A binder for this site on the bacterial methylated-DNA--protein-cysteine methyltransferase has to cover two kinds of surface at once: a helix that mixes nonpolar side chains with glutamates, and neighbouring loops that present both hydrophobic and polar groups.

Target sequence: MTVPNLFEQVYGLVRQVPSGRVVTYGQVAWALGRPRIARQVGWAMRACPNDVPWHRVVNGQGRLSTRPKIGNVNPQRMLLEAEGVHFELDGRIDLVVYGWDGWQQG

Starting minibinder, 78 residues: HIPILSVKEVRFYINFGKRLIEILKKNKKAAVKILKLTIEGTKKVMKMVENGELGSRADEAKEALKKLLKEIEEELRQ

Backbone model:
Amino acid sequence: MTVPNLFEQVYGLVRQVPSGRVVTYGQVAWALGRPRIARQVGWAMRACPNDVPWHRVVNGQGRLSTRPKIGNVNPQRMLLEAEGVHFELDGRIDLVVYGWDGWQQG
Amino acid sequence: HIPILSVKEVRFYINFGKRLIEILKKNKKAAVKILKLTIEGTKKVMKMVENGELGSRADEAKEALKKLLKEIEEELRQ
Repeated sequence: MTVPNLFEQVYGLVRQVPSGRVVTYGQVAWALGRPRIARQVGWAMRACPNDVPWHRVVNGQGRLSTRPKIGNVNPQRMLLEAEGVHFELDGRIDLVVYGWDGWQQG
Repeated sequence: HIPILSVKEVRFYINFGKRLIEILKKNKKAAVKILKLTIEGTKKVMKMVENGELGSRADEAKEALKKLLKEIEEELRQ
């Protein structure tokens, strides 16, 4: 019996986030029972396989990661907008509208 | 000098573009604006690859980016 490493556990959770919804780094950490590892969740998103919907993970204020723009586009924003997520004028996502809590043990 | 784009960053961009096309096939209402912006972004990434320090990997990156650009343009025509 083996326990998946931390990154694999993060990937498994993030793959479950539906299109058009977002979760926070803290929500992922909490779902693992390890609320203090939100930074490590961010590291996992930067290293993830291409089938993981990393773009659906944002910070606790509904703001995108600090990943730099590439070719004058923010890939995370483009993917979320394509999924129908609306960004406020200040670049924030309204987590009341778009937040997802489906792993919730409640 | 800090390179503008690494091999990993170019690979990331290409995967982003492929995923974007998959999503937009299911949500065509917003597709034109997003695809046009992505065409502009892809052309800029191609220029960065030409100006960057990828050496022999620059040719592979350019070929992959040209293929992506064609896929985006084809989706836009739909």

The binder's first two helices lay against the target helix spanning P75 to E83 and the target loops around N50 and I70. Each design made one substitution in the parent, the best design up to that point. All structures and outcomes were computed predictions, and none was measured in a laboratory.

## Design 1: M48→Y

Binder M48, in helix 2, had no lasting contact with the target. Tyrosine in its place was predicted to improve binding, and this design became the parent. Y48 just grazed target G71, while binder N27 lost its hydrogen bond to the backbone of target A82. These changes did not readily explain the gain.

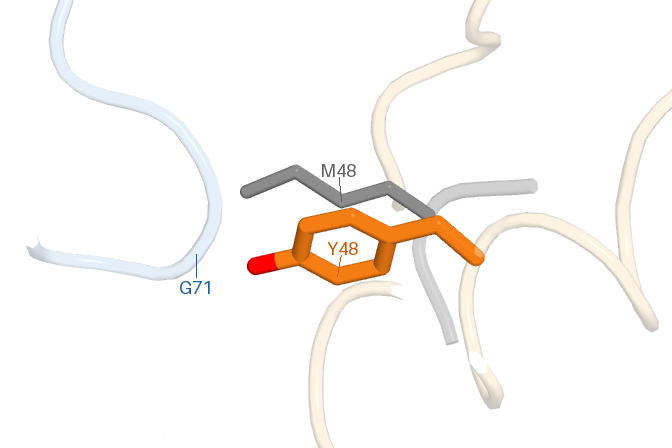
M48→Y near target G71, with the old side chain in gray, the new one in orange and the target in blue. These views use one predicted model apiece and draw its polar contacts as dashes; the description keeps to bonds found in a majority of the models.

## Design 2: I34→P

Proline replaced I34 in binder helix 2, which rested against target M78, E81 and A82. The predicted effect was strongly negative, and the parent was kept. The variant could not be placed reliably on the target. Proline lacks a backbone NH and can bend a helix, which this parent may have been unable to accommodate.

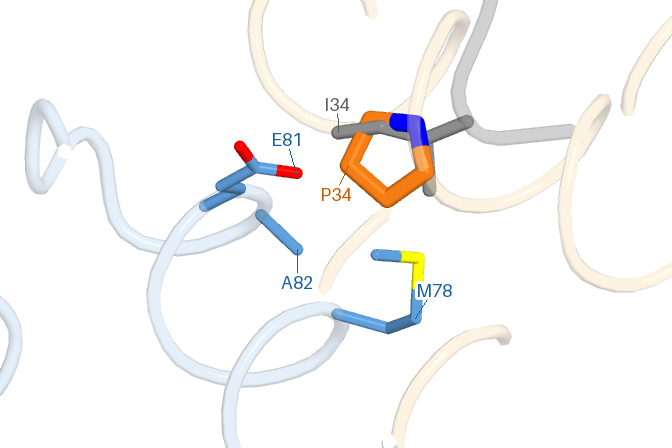
I34→P with target M78, E81 and A82.

## Design 3: K33→R

K33, a helix 2 residue without a consistent target partner, became arginine. The predicted effect was neutral, so lysine stayed. R33 formed a salt bridge with target E81, and binder N27 regained its hydrogen bond to target A82. Such polar contacts compete with water and may have offered little net benefit.

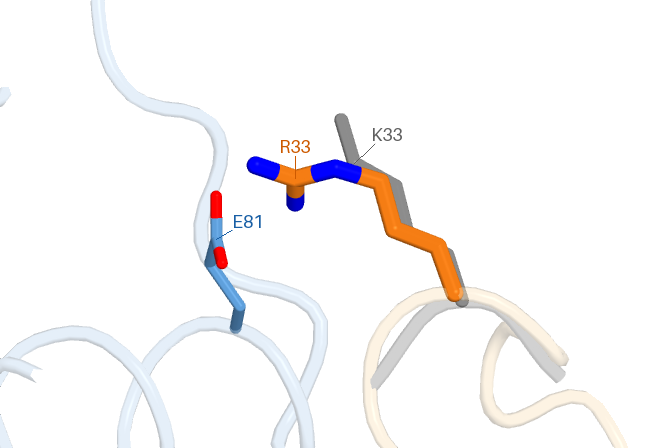
K33→R beside target E81.

## Design 4: Y48→S

Binder Y48, in light contact with target G71, was reduced to serine. Predicted binding was essentially unchanged, and tyrosine was retained. S48 made no persistent contact, but binder L5 met target I70 and binder N27 again bonded to target A82. The aromatic ring appeared dispensable, or was compensated for elsewhere.

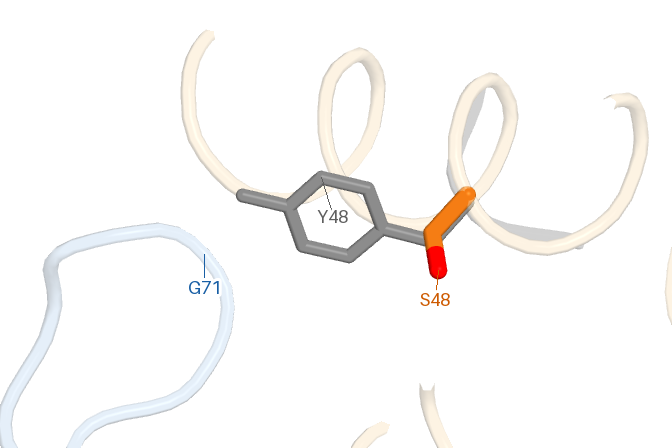
Y48→S near target G71.

## Design 5: L24→A

In binder helix 1, L24 lay against target A82. Shortening it to alanine was predicted to improve binding, and the substitution was carried forward. A24 no longer held contact with the target, while binder R19 came to rest on target H55. Removing bulk may have let the helices settle more favorably on the site.

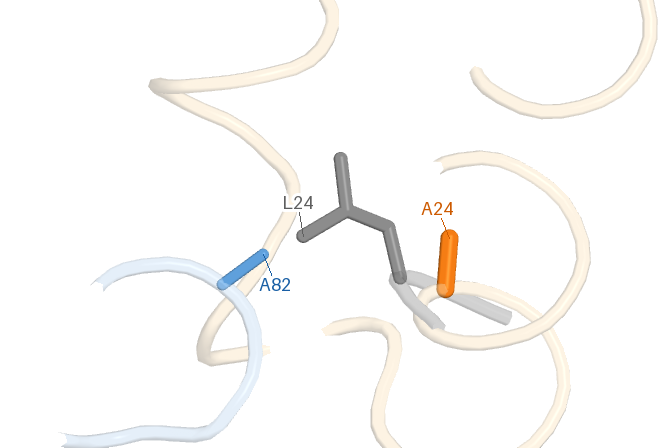
L24→A beside target A82.

## Design 6: K33→R

Arginine was tried again at binder K33, which still had no regular target contact in the A24 parent. The predicted effect was strongly negative, and the design was set aside. No dependable binding mode emerged, so contacts could not explain why a substitution tolerated with L24 fared so poorly with A24.

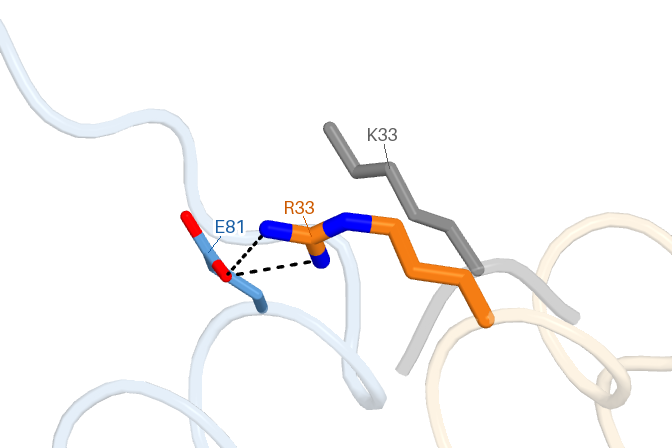
K33→R with target E81.

## Design 7: F12→W

F12, in binder helix 1, sat among target W54, R67, I70 and P75. Enlarging it to tryptophan was predicted to impair binding severely, and phenylalanine was kept. The binder's placement became uncertain, plausibly because the indole was too large for a recess that accepted a phenyl ring.

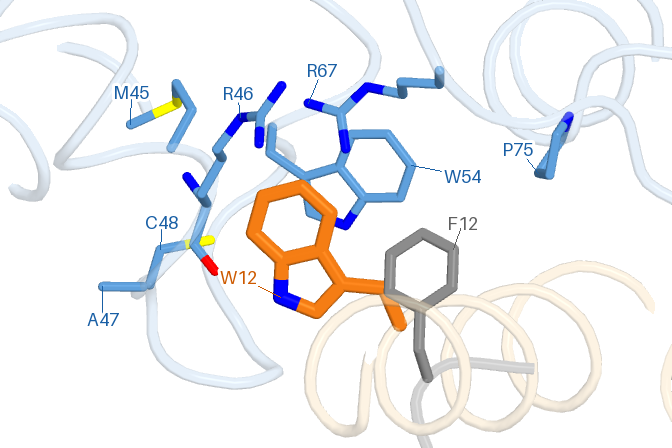
F12→W among target residues including W54, R67 and P75.

## Design 8: I23→H

Histidine replaced I23 of binder helix 1, which touched target L79, A82 and E83. A large negative effect was predicted, leaving the parent in place. The complex could not be modelled with confidence. A flat, polar ring was probably a poor substitute for a branched hydrocarbon against the target's leucine and alanine.

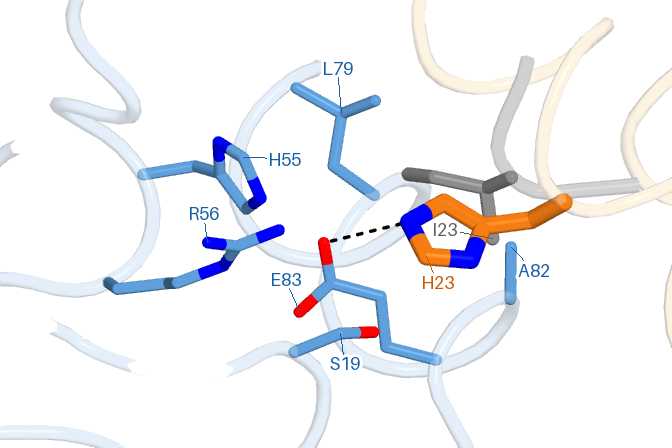
I23→H with target residues including H55, L79, A82 and E83.

## Design 9: I34→P

Binder I34, still against target M78, E81 and A82, was changed to proline in the A24 parent. The substitution was predicted to improve binding greatly, and this design became the parent. P34 kept the same partners, binder A30 gained contact with target A82, and binder R19 lost contact with target H55.

Only binder position 24 distinguished this design from design 2, so proline's effect depended on that residue. One interpretation is that the smaller A24 left room for a proline-bearing helix 2 to sit closer to the target helix, an arrangement that L24 obstructed.

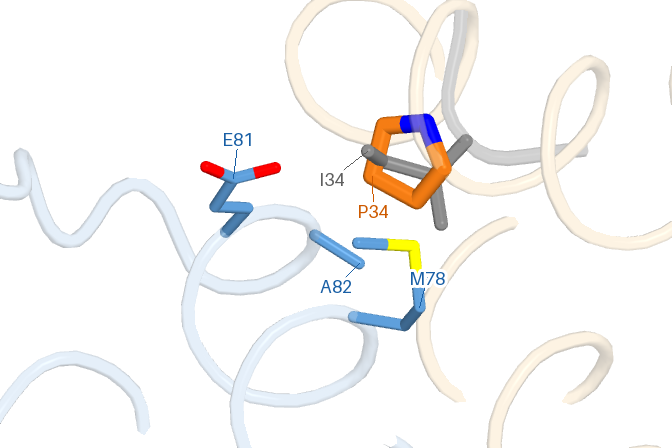
I34→P beside target M78, E81 and A82.

## Design 10: N15→T

N15, in binder helix 1, touched target N50 and formed a hydrogen bond with it. Threonine left predicted binding about the same and was not adopted. T15 kept the contact without the hydrogen bond, suggesting that the bond contributed little.

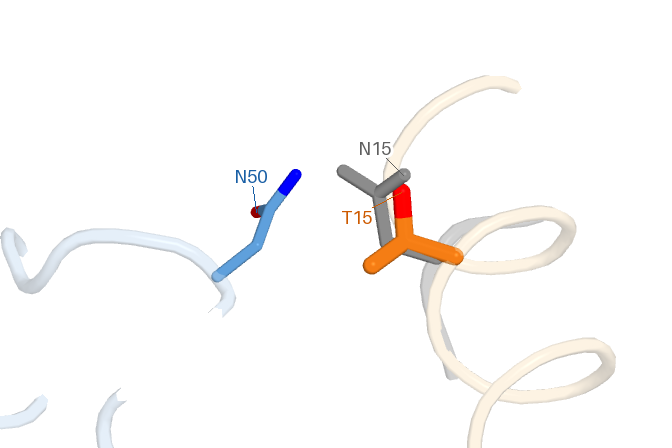
N15→T beside target N50.

## Design 11: A30→N

Asparagine replaced A30, which met target A82 from binder helix 2. The predicted effect was negligible, and alanine stayed. N30 reached target G84 as well as A82. There seemed to be room for a modest polar side chain at the end of the target helix, but no reward for it.

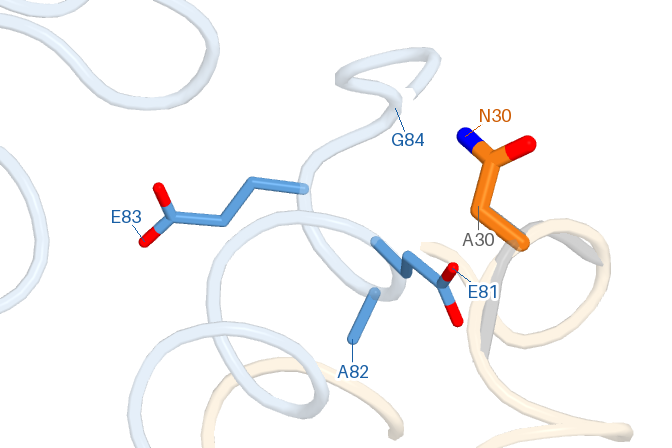
A30→N with target E81, A82, E83 and G84.

## Design 12: A30→W

The same binder alanine, next to target A82, was changed to tryptophan. This was predicted to impair binding greatly and was not carried forward. No reliable bound arrangement was obtained. Since asparagine had been tolerated, the likely problem was the indole's bulk so close to the target backbone.

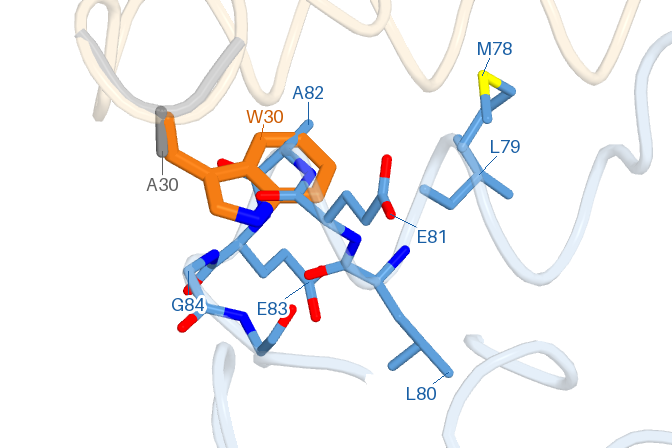
A30→W laid onto the parent's pose, with target residues M78 through V85.

## Design 13: A31→S

Binder A31, also in helix 2 and against target A82, became serine. No appreciable change in binding was predicted, and the parent stood. S31 only brushed target A82, which suggested that this contact was peripheral.

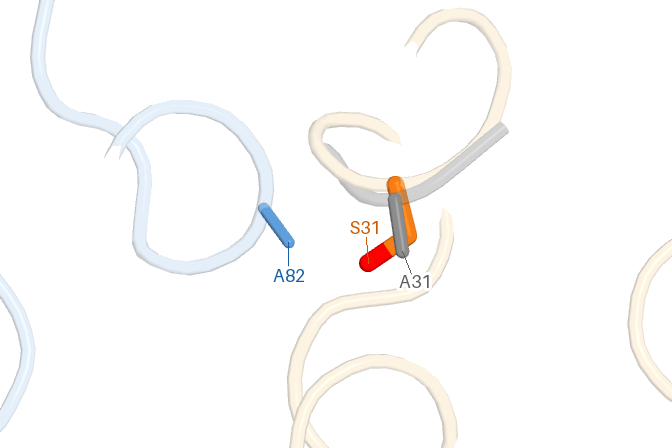
A31→S beside target A82.

## Design 14: Y48→M

Binder Y48, by now resting on target G71, was returned to the original methionine. The predicted effect was neutral, and tyrosine remained. M48 had no sustained target contact. The advantage of tyrosine in design 1 thus did not recur, perhaps because the substitutions at binder positions 24 and 34 had made it redundant.

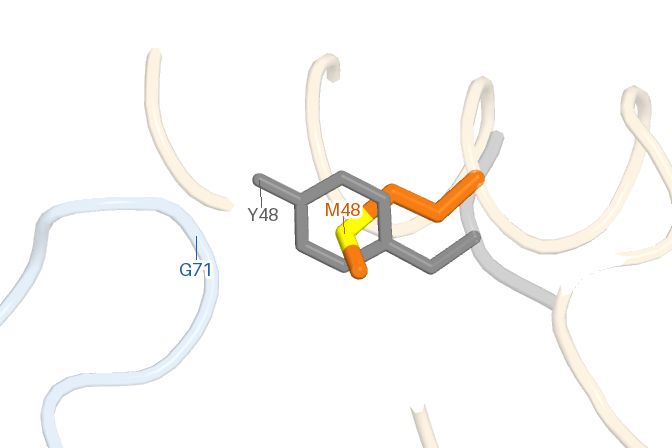
Y48→M near target G71.

## Design 15: L20→F

Phenylalanine replaced L20, which faced target L79 from binder helix 1. The predicted effect was large and negative, so leucine was kept. The variant had no well-defined position on the target. Both side chains are hydrophobic, which pointed to the size and rigidity of the ring as the probable cause.

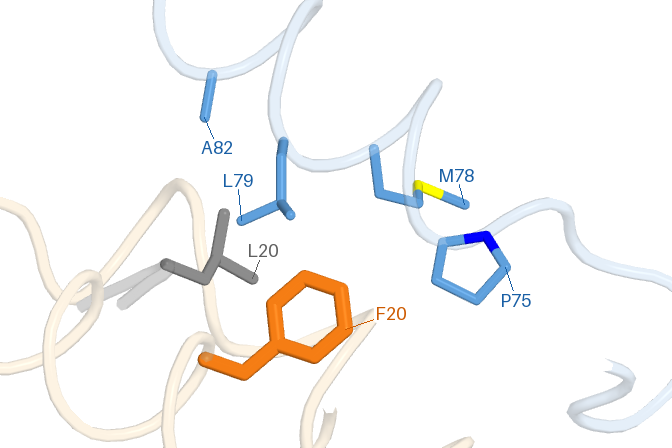
L20→F with target P75, M78, L79 and A82.

## Design 16: A31→K

Binder A31, in contact with target A82, was changed to lysine. Predicted binding held roughly level, and alanine was retained. K31 only skimmed target A82, which binder N27 now touched. Binder K33 formed a salt bridge with target E81 but also approached the positively charged target R77, so attraction and repulsion may have offset each other.

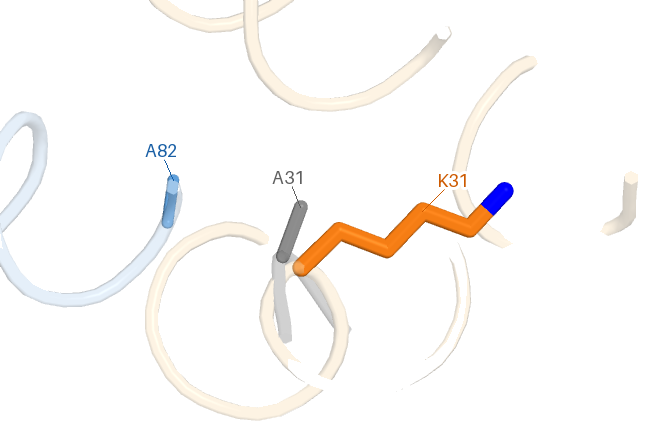
A31→K beside target A82.

## Design 17: P34→M

Methionine replaced binder P34, which lay on target M78, E81 and A82. The substitution was predicted to impair binding severely, and proline stayed. M34 reached the same residues, but binder A31 lost contact with target A82, as did binder Y48 with target G71. Isoleucine, proline and methionine all shared the same partners here, so proline's advantage alongside A24 probably came from its compact shape or its influence on the placement of helix 2.

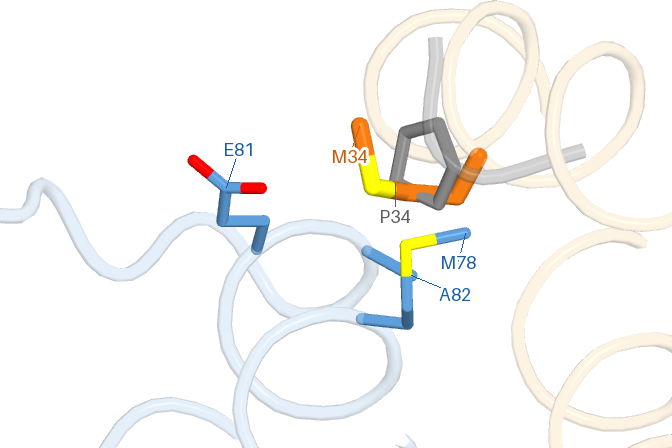
P34→M with target M78, E81 and A82.

## Design 18: K44→T

K44, in binder helix 2, ran along target G71 and N72. Threonine had little predicted effect and was not adopted. T44 still touched target G71 but no longer N72, suggesting that lysine's longer reach along this loop was not essential.

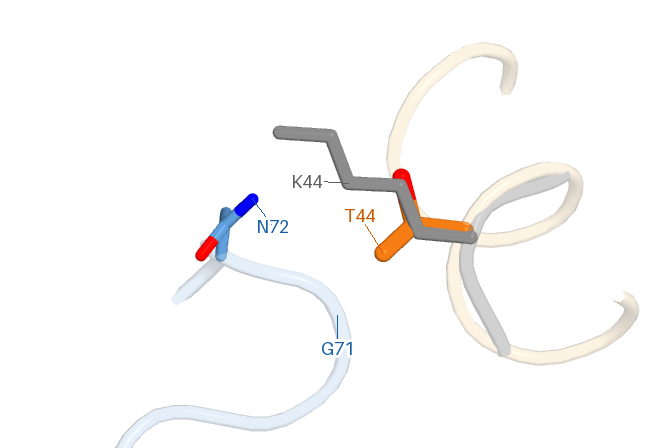
K44→T with target G71 and N72.

## The final design

Design 9 was the best overall. It carried L24→A, I34→P and M48→Y, which together were predicted to improve binding greatly over the start.

Final sequence: HIPILSVKEVRFYINFGKRLIEIAKKNKKAAVKPLKLTIEGTKKVMKYVENGELGSRADEAKEALKKLLKEIEEELRQ

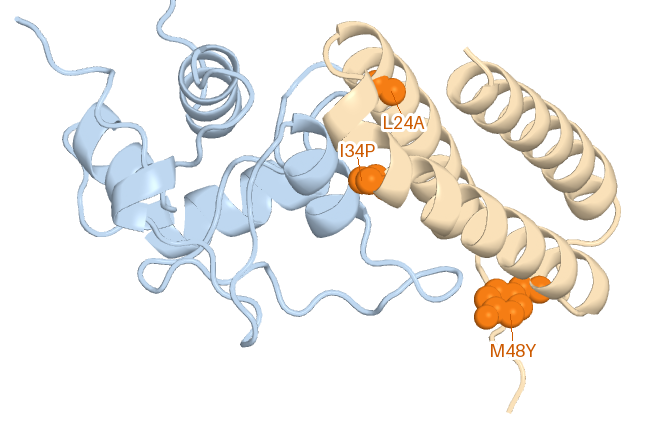
The whole final complex, with the target in pale blue, the binder in pale orange and the side chains that differ from the start as orange spheres.

## What the predictions favored

The predictions favored a closely fitted hydrophobic face on binder helix 1: F12 against target W54, I70 and P75, F16 against target P75, M78 and L79, and the aliphatic L20 and I23 around target L79. They argued strongly against larger aromatic side chains at binder positions 12 and 20, and against histidine at 23. Binder Y13 and V45 covered target I70, binder L37 met target M78, and binder R19 formed a hydrogen bond to the backbone of target N50. Like F16, these residues were never varied, so their importance was inferred from contacts alone.

Around target A82, the preference was for compact binder residues, above all alanine at 24 together with proline at 34. Proline was strongly disfavored when L24 was present, so it should not be borrowed on its own. Binder position 30 accepted alanine or asparagine but not tryptophan, and methionine at 34 was far poorer than proline.

Binder positions 15, 31, 44 and, in the final parent, 48 tolerated the substitutions tried. Added salt bridges to target E81 brought no predicted gain, and arginine at binder position 33 was strongly disfavored in the parent carrying A24 and I34. Overall, the predictions favored nonpolar side chains sized to fit the target surface over additional bulk or polar contacts.